Engineer: The target is a phage tail assembly chaperone from Ktedonobacterales, or possibly one domain of it: MSWQIIHRVLGLALVDTTFWQALQNDPRTALREGGFQLTEKEQEAFCNLPRNNLSELSQQLLESLPAE

The starting nanobody, numbered sequentially along its chain, is: QVQLQESGGGLVQAGGSLRLSCAASGRTFLILMMGWFRQAPGKEREFVAAVDIIFNTTYNADSVKGRFTISRDNAKNTVSLQMNSLKPEDTAVYYCAAEVLDPSTGEFYDYWGQGTQVTVSS

Folding the sequences together gives this model.
Amino acid sequence: MSWQIIHRVLGLALVDTTFWQALQNDPRTALREGGFQLTEKEQEAFCNLPRNNLSELSQQLLESLPAE
Amino acid sequence: QVQLQESGGGLVQAGGSLRLSCAASGRTFLILMMGWFRQAPGKEREFVAAVDIIFNTTYNADSVKGRFTISRDNAKNTVSLQMNSLKPEDTAVYYCAAEVLDPSTGEFYDYWGQGTQVTVSS
Repeated sequence: MSWQIIHRVLGLALVDTTFWQALQNDPRTALREGGFQLTEKEQEAFCNLPRNNLSELSQQLLESLPAE
Repeated sequence: QVQLQESGGGLVQAGGSLRLSCAASGRTFLILMMGWFRQAPGKEREFVAAVDIIFNTTYNADSVKGRFTISRDNAKNTVSLQMNSLKPEDTAVYYCAAEVLDPSTGEFYDYWGQGTQVTVSS
């Protein structure tokens, strides 16, 4: 099944506070160490969007990236 | 540990409508995505529609935009696919699928339903 990996990242951040904090501080390292194989475009979106609030980050990521 | 049960398939004339449902049951994992794929004879399985269960974002394949609507019932872990203006080209086995997270291990799992036949006659 090839859903977008973004949903896995956001789901983990929701239940794992340590991962969420790592994602806020250094998203590229957090994504790499979590084993998430995101495209460069997806990684750039994490880096370029505000990361103060998971709900807002999630909405902005899902609106800014292609489906499928 | 998660079971998906589809219902609502059948035979319908072109231009008609059907509503598919998929209920998830089993041990409590965090369900991330639920959706529908379809496979016609001799073709590869293709994406139809999905919803992000946590953030309520919906997705539709271009071939079904404007005709199919995915929706969910948060209290029941159920998603439905309303299929309107059906065409013979929509004839396929429709599979419910879910992606889940085990919050205790951080592991992701994919589950598939058994499939339900949709046949659209001309």

Analyst: Every structure and outcome here is computed, with no experimental measurement behind it.

Engineer: The first trial is E99K/F108E. In the binder's CDR3, E99 touches target W3 and forms a salt bridge with target R8, while F108 lies against target R8 and F36. What happens?

Analyst: It ranks worse, with no reliable pose, so the starting design remains the reference. Lysine probably repels the target's arginine, and glutamate gives up an aromatic contact, but the two effects cannot be separated.

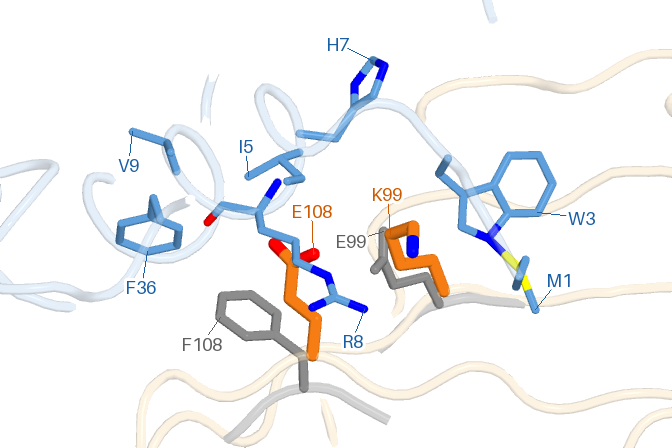
E99K/F108E overlaid on the earlier pose near target W3, R8 and F36, with old side chains gray, new ones orange and target residues blue. The close-ups each come from a single predicted structure, whose polar contacts are dashed; the text counts only contacts that most of the models share.

Engineer: What about M33L/F108P? M33, in CDR1, touches target W3 and H7, and F108 meets target R8 and F36.

Analyst: That is a predicted loss, and the binder's placement is uncertain. Proline lacks phenylalanine's broad face and restricts the backbone, which may disturb CDR3.

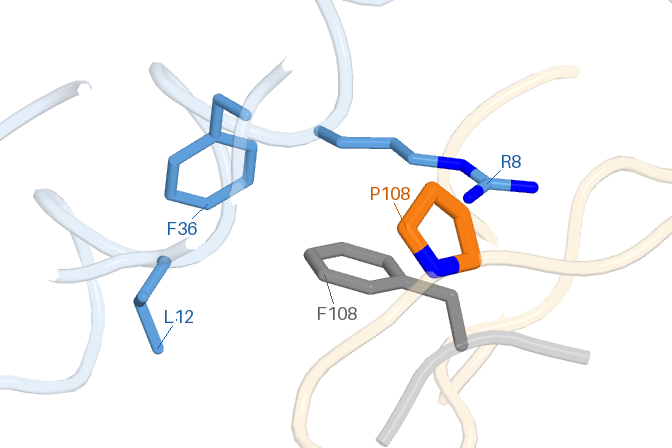
F108P overlaid on the earlier pose, near target R8, L12 and F36.

Engineer: And M33L/P103S? M33 sits against target W3 and H7, and P103, in CDR3, against target V15.

Analyst: It comes out behind, without a dependable pose. Serine could loosen the loop and weaken a nonpolar contact, though either substitution might be responsible.

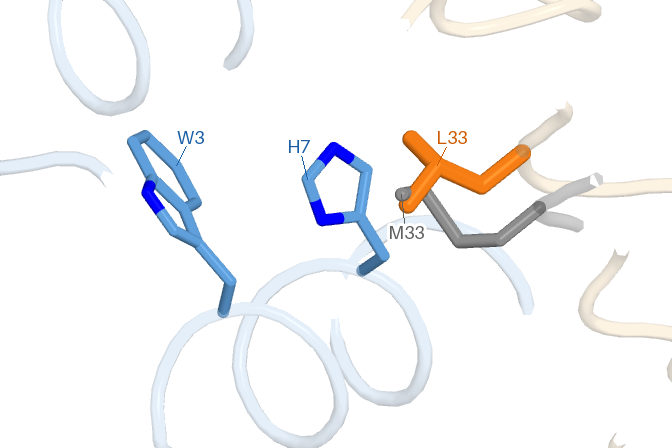
M33L beside target W3 and H7.

Engineer: Next is F55Y/E99D. F55, in CDR2, contacts target L10, S58 and L62, while E99 contacts target W3 and R8.

Analyst: This is a large predicted gain, and the pair becomes the reference. Y55 hydrogen-bonds to target S58 and still touches L62. D99 keeps the salt bridge to target R8 and trades the W3 contact for a hydrogen bond to Q4. Binder F47 picks up target M1, while binder I54 leaves target L14. The added hydroxyl and the shorter acid each find a polar partner, so either or both may explain the gain.

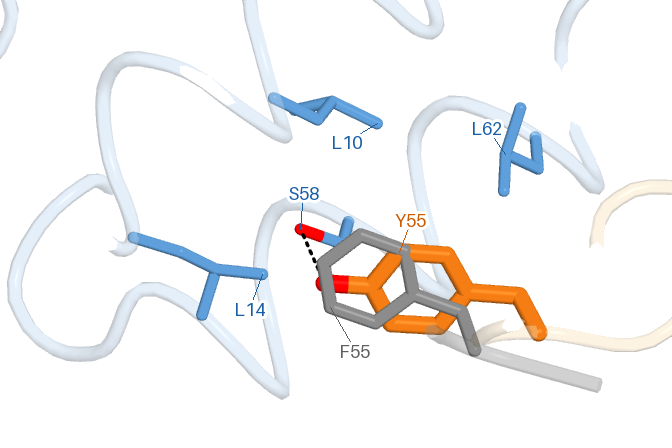
F55Y among target L10, L14, S58 and L62.

Engineer: From there, how does L32Q/Y59L fare? L32, in CDR1, touches target R8. Y59, in CDR2, rests against target W3 and H7 and hydrogen-bonds to that histidine.

Analyst: It ranks far worse. Q32 bonds to the backbone of target H7, while L59 touches target W3 and P66 but loses H7. Binder Y55 shifts its hydrogen bond from target S58 to the L10 backbone. The new bonds apparently fail to repay the lost ones.

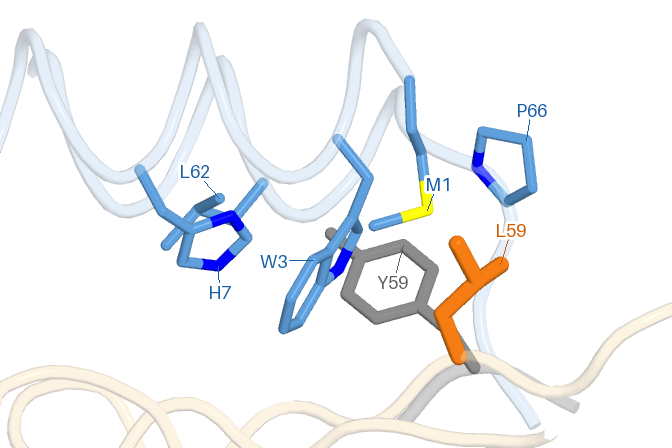
Y59L near target W3, H7 and P66.

Engineer: Take L101F/D110R, both in CDR3. L101 contacts target G11 and V15, and D110 forms a salt bridge with target R8.

Analyst: The predicted loss is large, and no trustworthy pose emerges. Arginine puts a positive charge near the target's own, and phenylalanine may be too bulky against the helix.

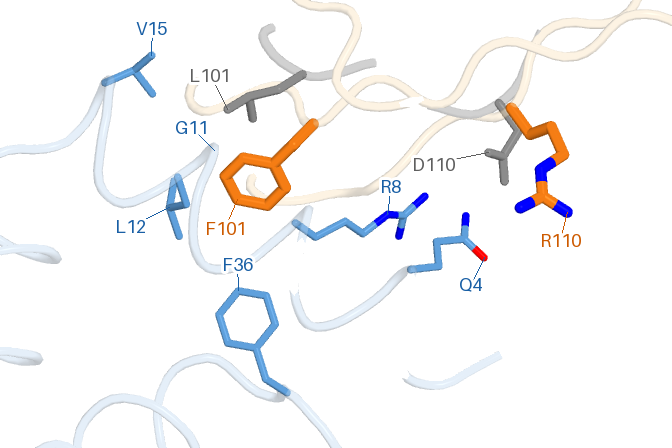
L101F/D110R overlaid on the earlier pose, near target R8, G11 and V15.

Engineer: What does L30I/L101Q do? L30, in CDR1, only grazes target G11, L14 and V15, while L101 covers target G11 and V15.

Analyst: It is far inferior by the score, with the binding geometry unresolved. A polar amide plausibly suits that nonpolar patch poorly, although L30I may contribute.

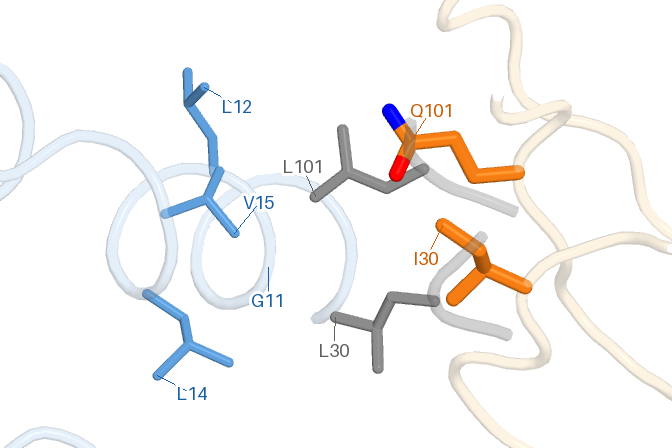
L30I/L101Q beside target G11, L12, L14 and V15.

Engineer: And Y59H/F108E? The original rings meet target W3 and H7, and target R8 and F36, respectively.

Analyst: It comes out far behind, and the binder cannot be placed reliably. Histidine may fall short of the tyrosine's hydrogen bond. Glutamate could attract target R8, but would offer F36 little nonpolar surface.

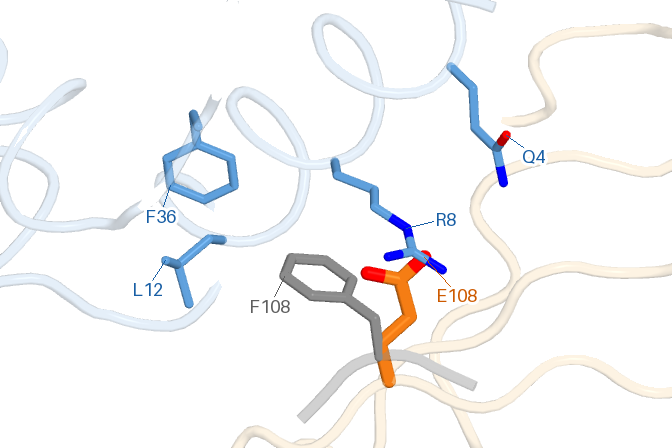
F108E overlaid on the earlier pose, near target R8 and F36.

Engineer: Y59W/F108Y changes the same rings, facing the same target residues. How does it rank?

Analyst: Far worse. W59 touches target H7, L65 and A67 and bonds to the P66 backbone, but loses the W3 contact and the H7 hydrogen bond. Y108 keeps its neighbours and adds a bond to the backbone of target R8. Binder K65 reaches target E68, while binder F47 leaves target M1. Contacts with the target's tail seem a poor exchange for those near its start.

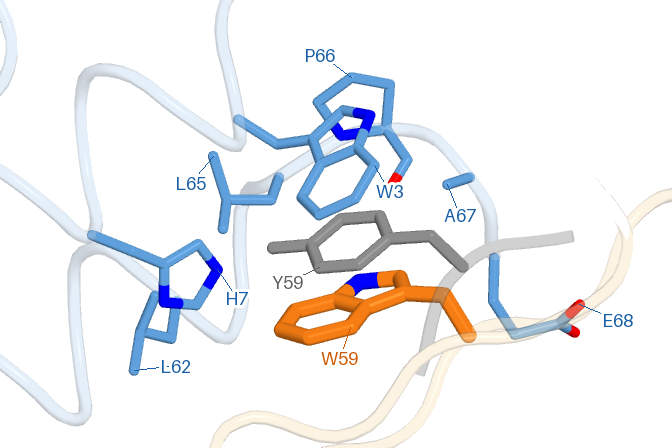
Y59W near target W3, H7, L65, P66 and A67.

Engineer: What about L32P/Y109L? L32 lies against target R8, which Y109, in CDR3, merely brushes.

Analyst: It is a large predicted loss, with no clear pose. Proline may distort CDR1, and Y109 could support its own loop, but the contacts do not settle the cause.

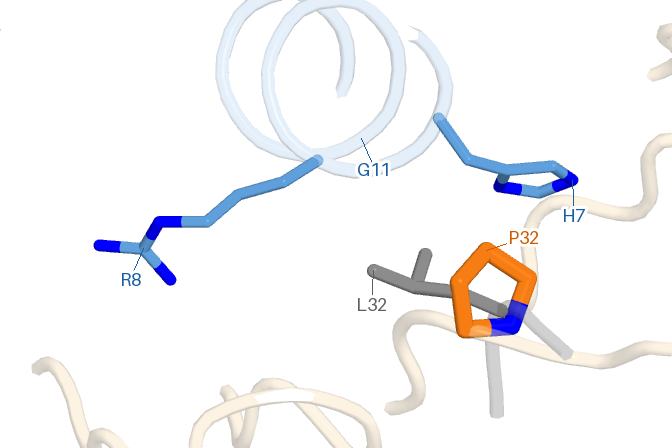
L32P beside target H7, R8 and G11.

Engineer: Consider Y59Q/D99T. Y59 engages target W3 and H7, while D99 hydrogen-bonds to target Q4 and pairs with R8.

Analyst: That falls far behind in the prediction. Q59 touches only target A67. T99 still meets target R8, but without the salt bridge or the Q4 bond. Binder L32 gains target G11, probably too little to replace the ring and the charge.

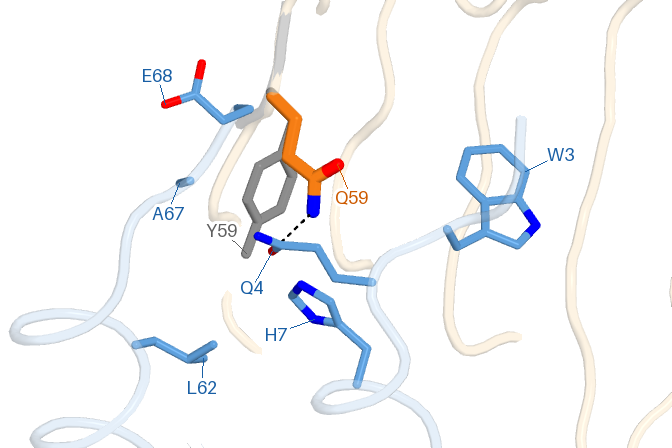
Y59Q near target W3, H7 and A67.

Engineer: How about L32I/Y59F? L32 contacts target R8, and Y59 contacts target W3 and H7.

Analyst: By the score, it is far inferior. F59 retains both neighbours but cannot hydrogen-bond to target H7. I32 touches target H7 and R8, binder I54 regains target L14, and binder L101 loses target G11. This suggests the tyrosine hydroxyl matters, though L32I prevents a clean attribution.

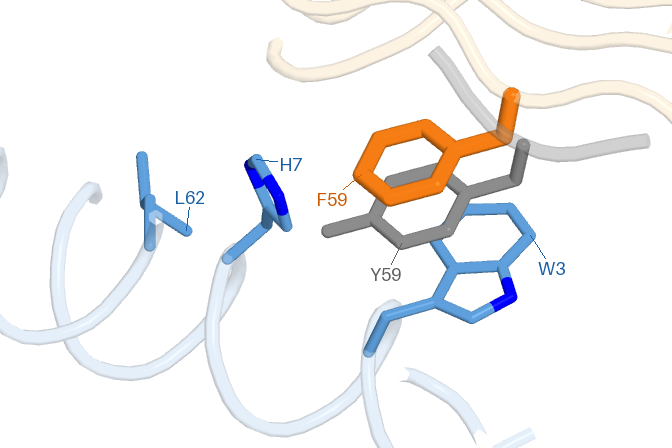
Y59F beside target W3, H7 and L62.

Engineer: Y59M/F108M puts methionines where one ring meets target W3 and H7 and the other meets target R8 and F36. The result?

Analyst: It ranks far worse and yields no convincing placement. Methionine is nonpolar but flexible, so one or both sites may need a flat ring.

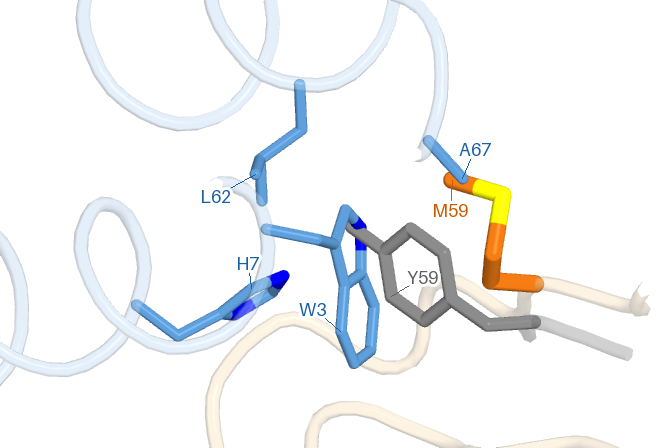
Y59M near target W3, H7, L62 and A67.

Engineer: And L30V/D99R? L30 skims target G11, L14 and V15, while D99 engages target Q4 and R8.

Analyst: The prediction shows a large loss and an uncertain pose. The likelier cause is D99R, which replaces the acid beside target R8 with a long, positively charged side chain.

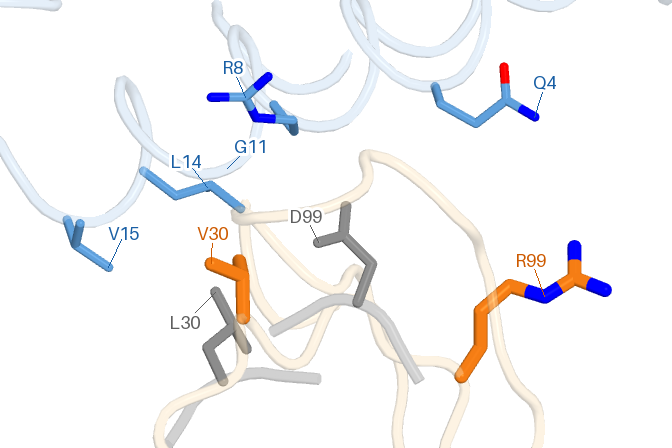
L30V/D99R near target Q4, R8, G11, L14 and V15.

Engineer: What happens with L101W/D110Q? L101 sits over target G11 and V15, and D110 pairs with target R8.

Analyst: It comes out far behind, leaving no reliable contacts to inspect. Neutral glutamine cannot form the salt bridge, and tryptophan may crowd the helix.

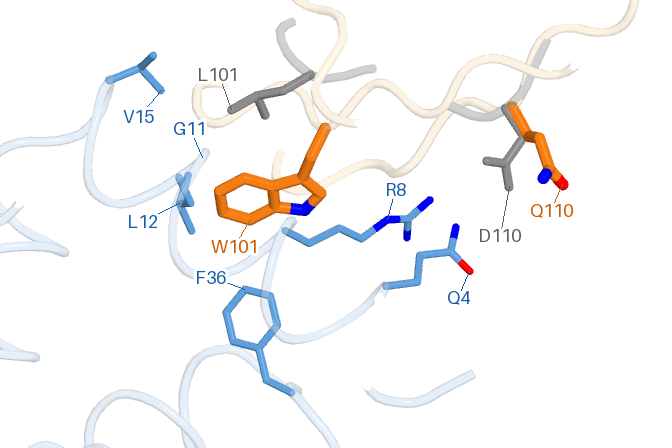
L101W/D110Q overlaid on the earlier pose, near target R8, G11 and V15.

Engineer: Next is Y59F/Y109F. Y59 touches target W3 and bonds to H7, while Y109 has only marginal contact with target R8.

Analyst: This ranks far worse, with no settled pose. Both substitutions remove a hydroxyl. That again fits a role for the bond to target H7, without ruling out one for binder Y109.

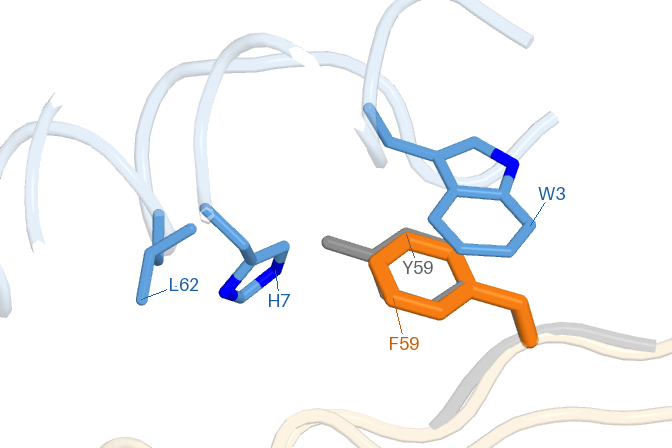
Y59F overlaid on the earlier pose, near target W3, H7 and L62.

Engineer: What about M33L/L101I? M33 contacts target W3 and H7, and L101 contacts target G11 and V15.

Analyst: It comes out ahead and becomes the reference. L33 keeps target W3 and H7 and adds Q4, while I101 touches target L12 and V15. Binder L32 gains target G11, and binder Y55 gains target Q59. These reshaped nonpolar side chains may fit the helix more closely. M33L also appears in two losing pairs on the starting design, so its own contribution is unclear.

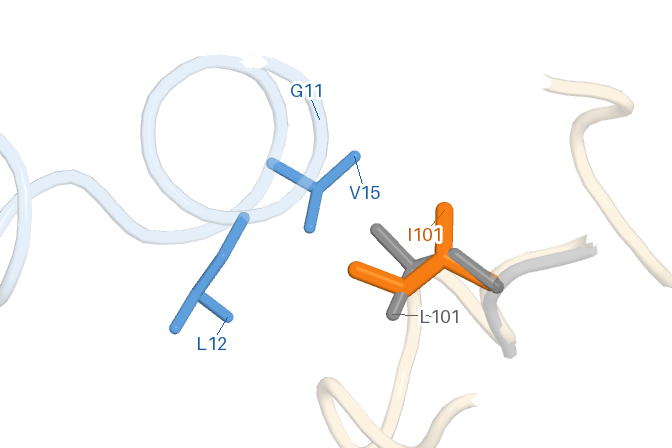
L101I beside target G11, L12 and V15.

Engineer: How does A50V/F108L fare? A50, in CDR2, touches target W3, and F108 lies against target R8 and F36.

Analyst: It is far inferior by the score, and its pose is unreliable. Valine may crowd the target's tryptophan, while leucine may cover the arginine and phenylalanine less well than a ring does.

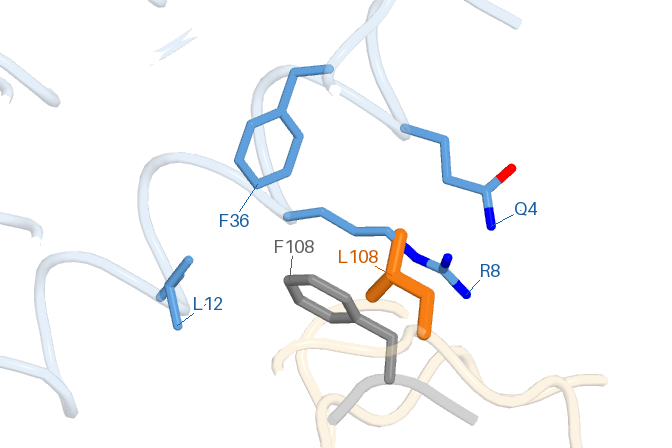
F108L overlaid on the earlier pose, near target R8, L12 and F36.

Engineer: Which design ranks best overall?

Analyst: The one carrying M33L/F55Y/E99D/L101I, which ranks far better than the start and has a confidently predicted interface: QVQLQESGGGLVQAGGSLRLSCAASGRTFLILLMGWFRQAPGKEREFVAAVDIIYNTTYNADSVKGRFTISRDNAKNTVSLQMNSLKPEDTAVYYCAADVIDPSTGEFYDYWGQGTQVTVSS

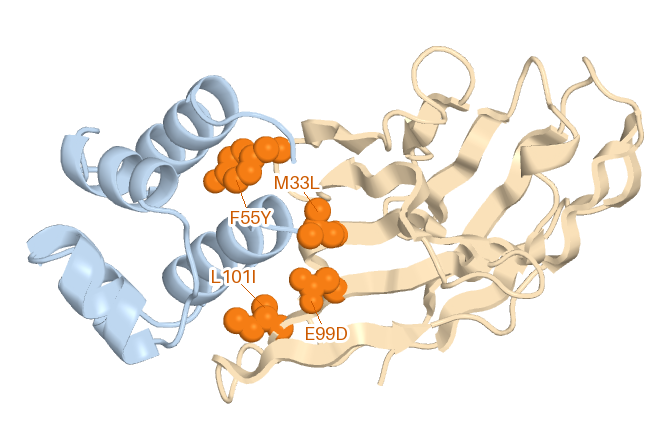
The final complex, with the target pale blue, the binder pale orange and the M33L/F55Y/E99D/L101I side chains as orange spheres.

Engineer: So what does this target want from a binder?

Analyst: The predictions favor a close fit along the target helix from W3 to V15. Target R8 is flanked by acids at binder 99 and 110, both aspartate in the best design, and by binder F108, which also reaches target F36. Around target W3 and H7, the favored binder residues are a small alanine at 50, leucine at 33 and tyrosine at 59, which supplies both a ring and a hydrogen bond. Framework F37 and F47 cover target M1. Nonpolar binder L32, I101 and P103 cover target G11, L12 and V15, while binder Y55 bonds to target S58 on another helical stretch.

The predictions disfavor pairs that neutralize or reverse those acids, replace binder Y59 or F108, put an aromatic or polar residue at 101, or introduce proline at 32 or 108. Because every trial changes two positions, each single-residue preference remains an inference.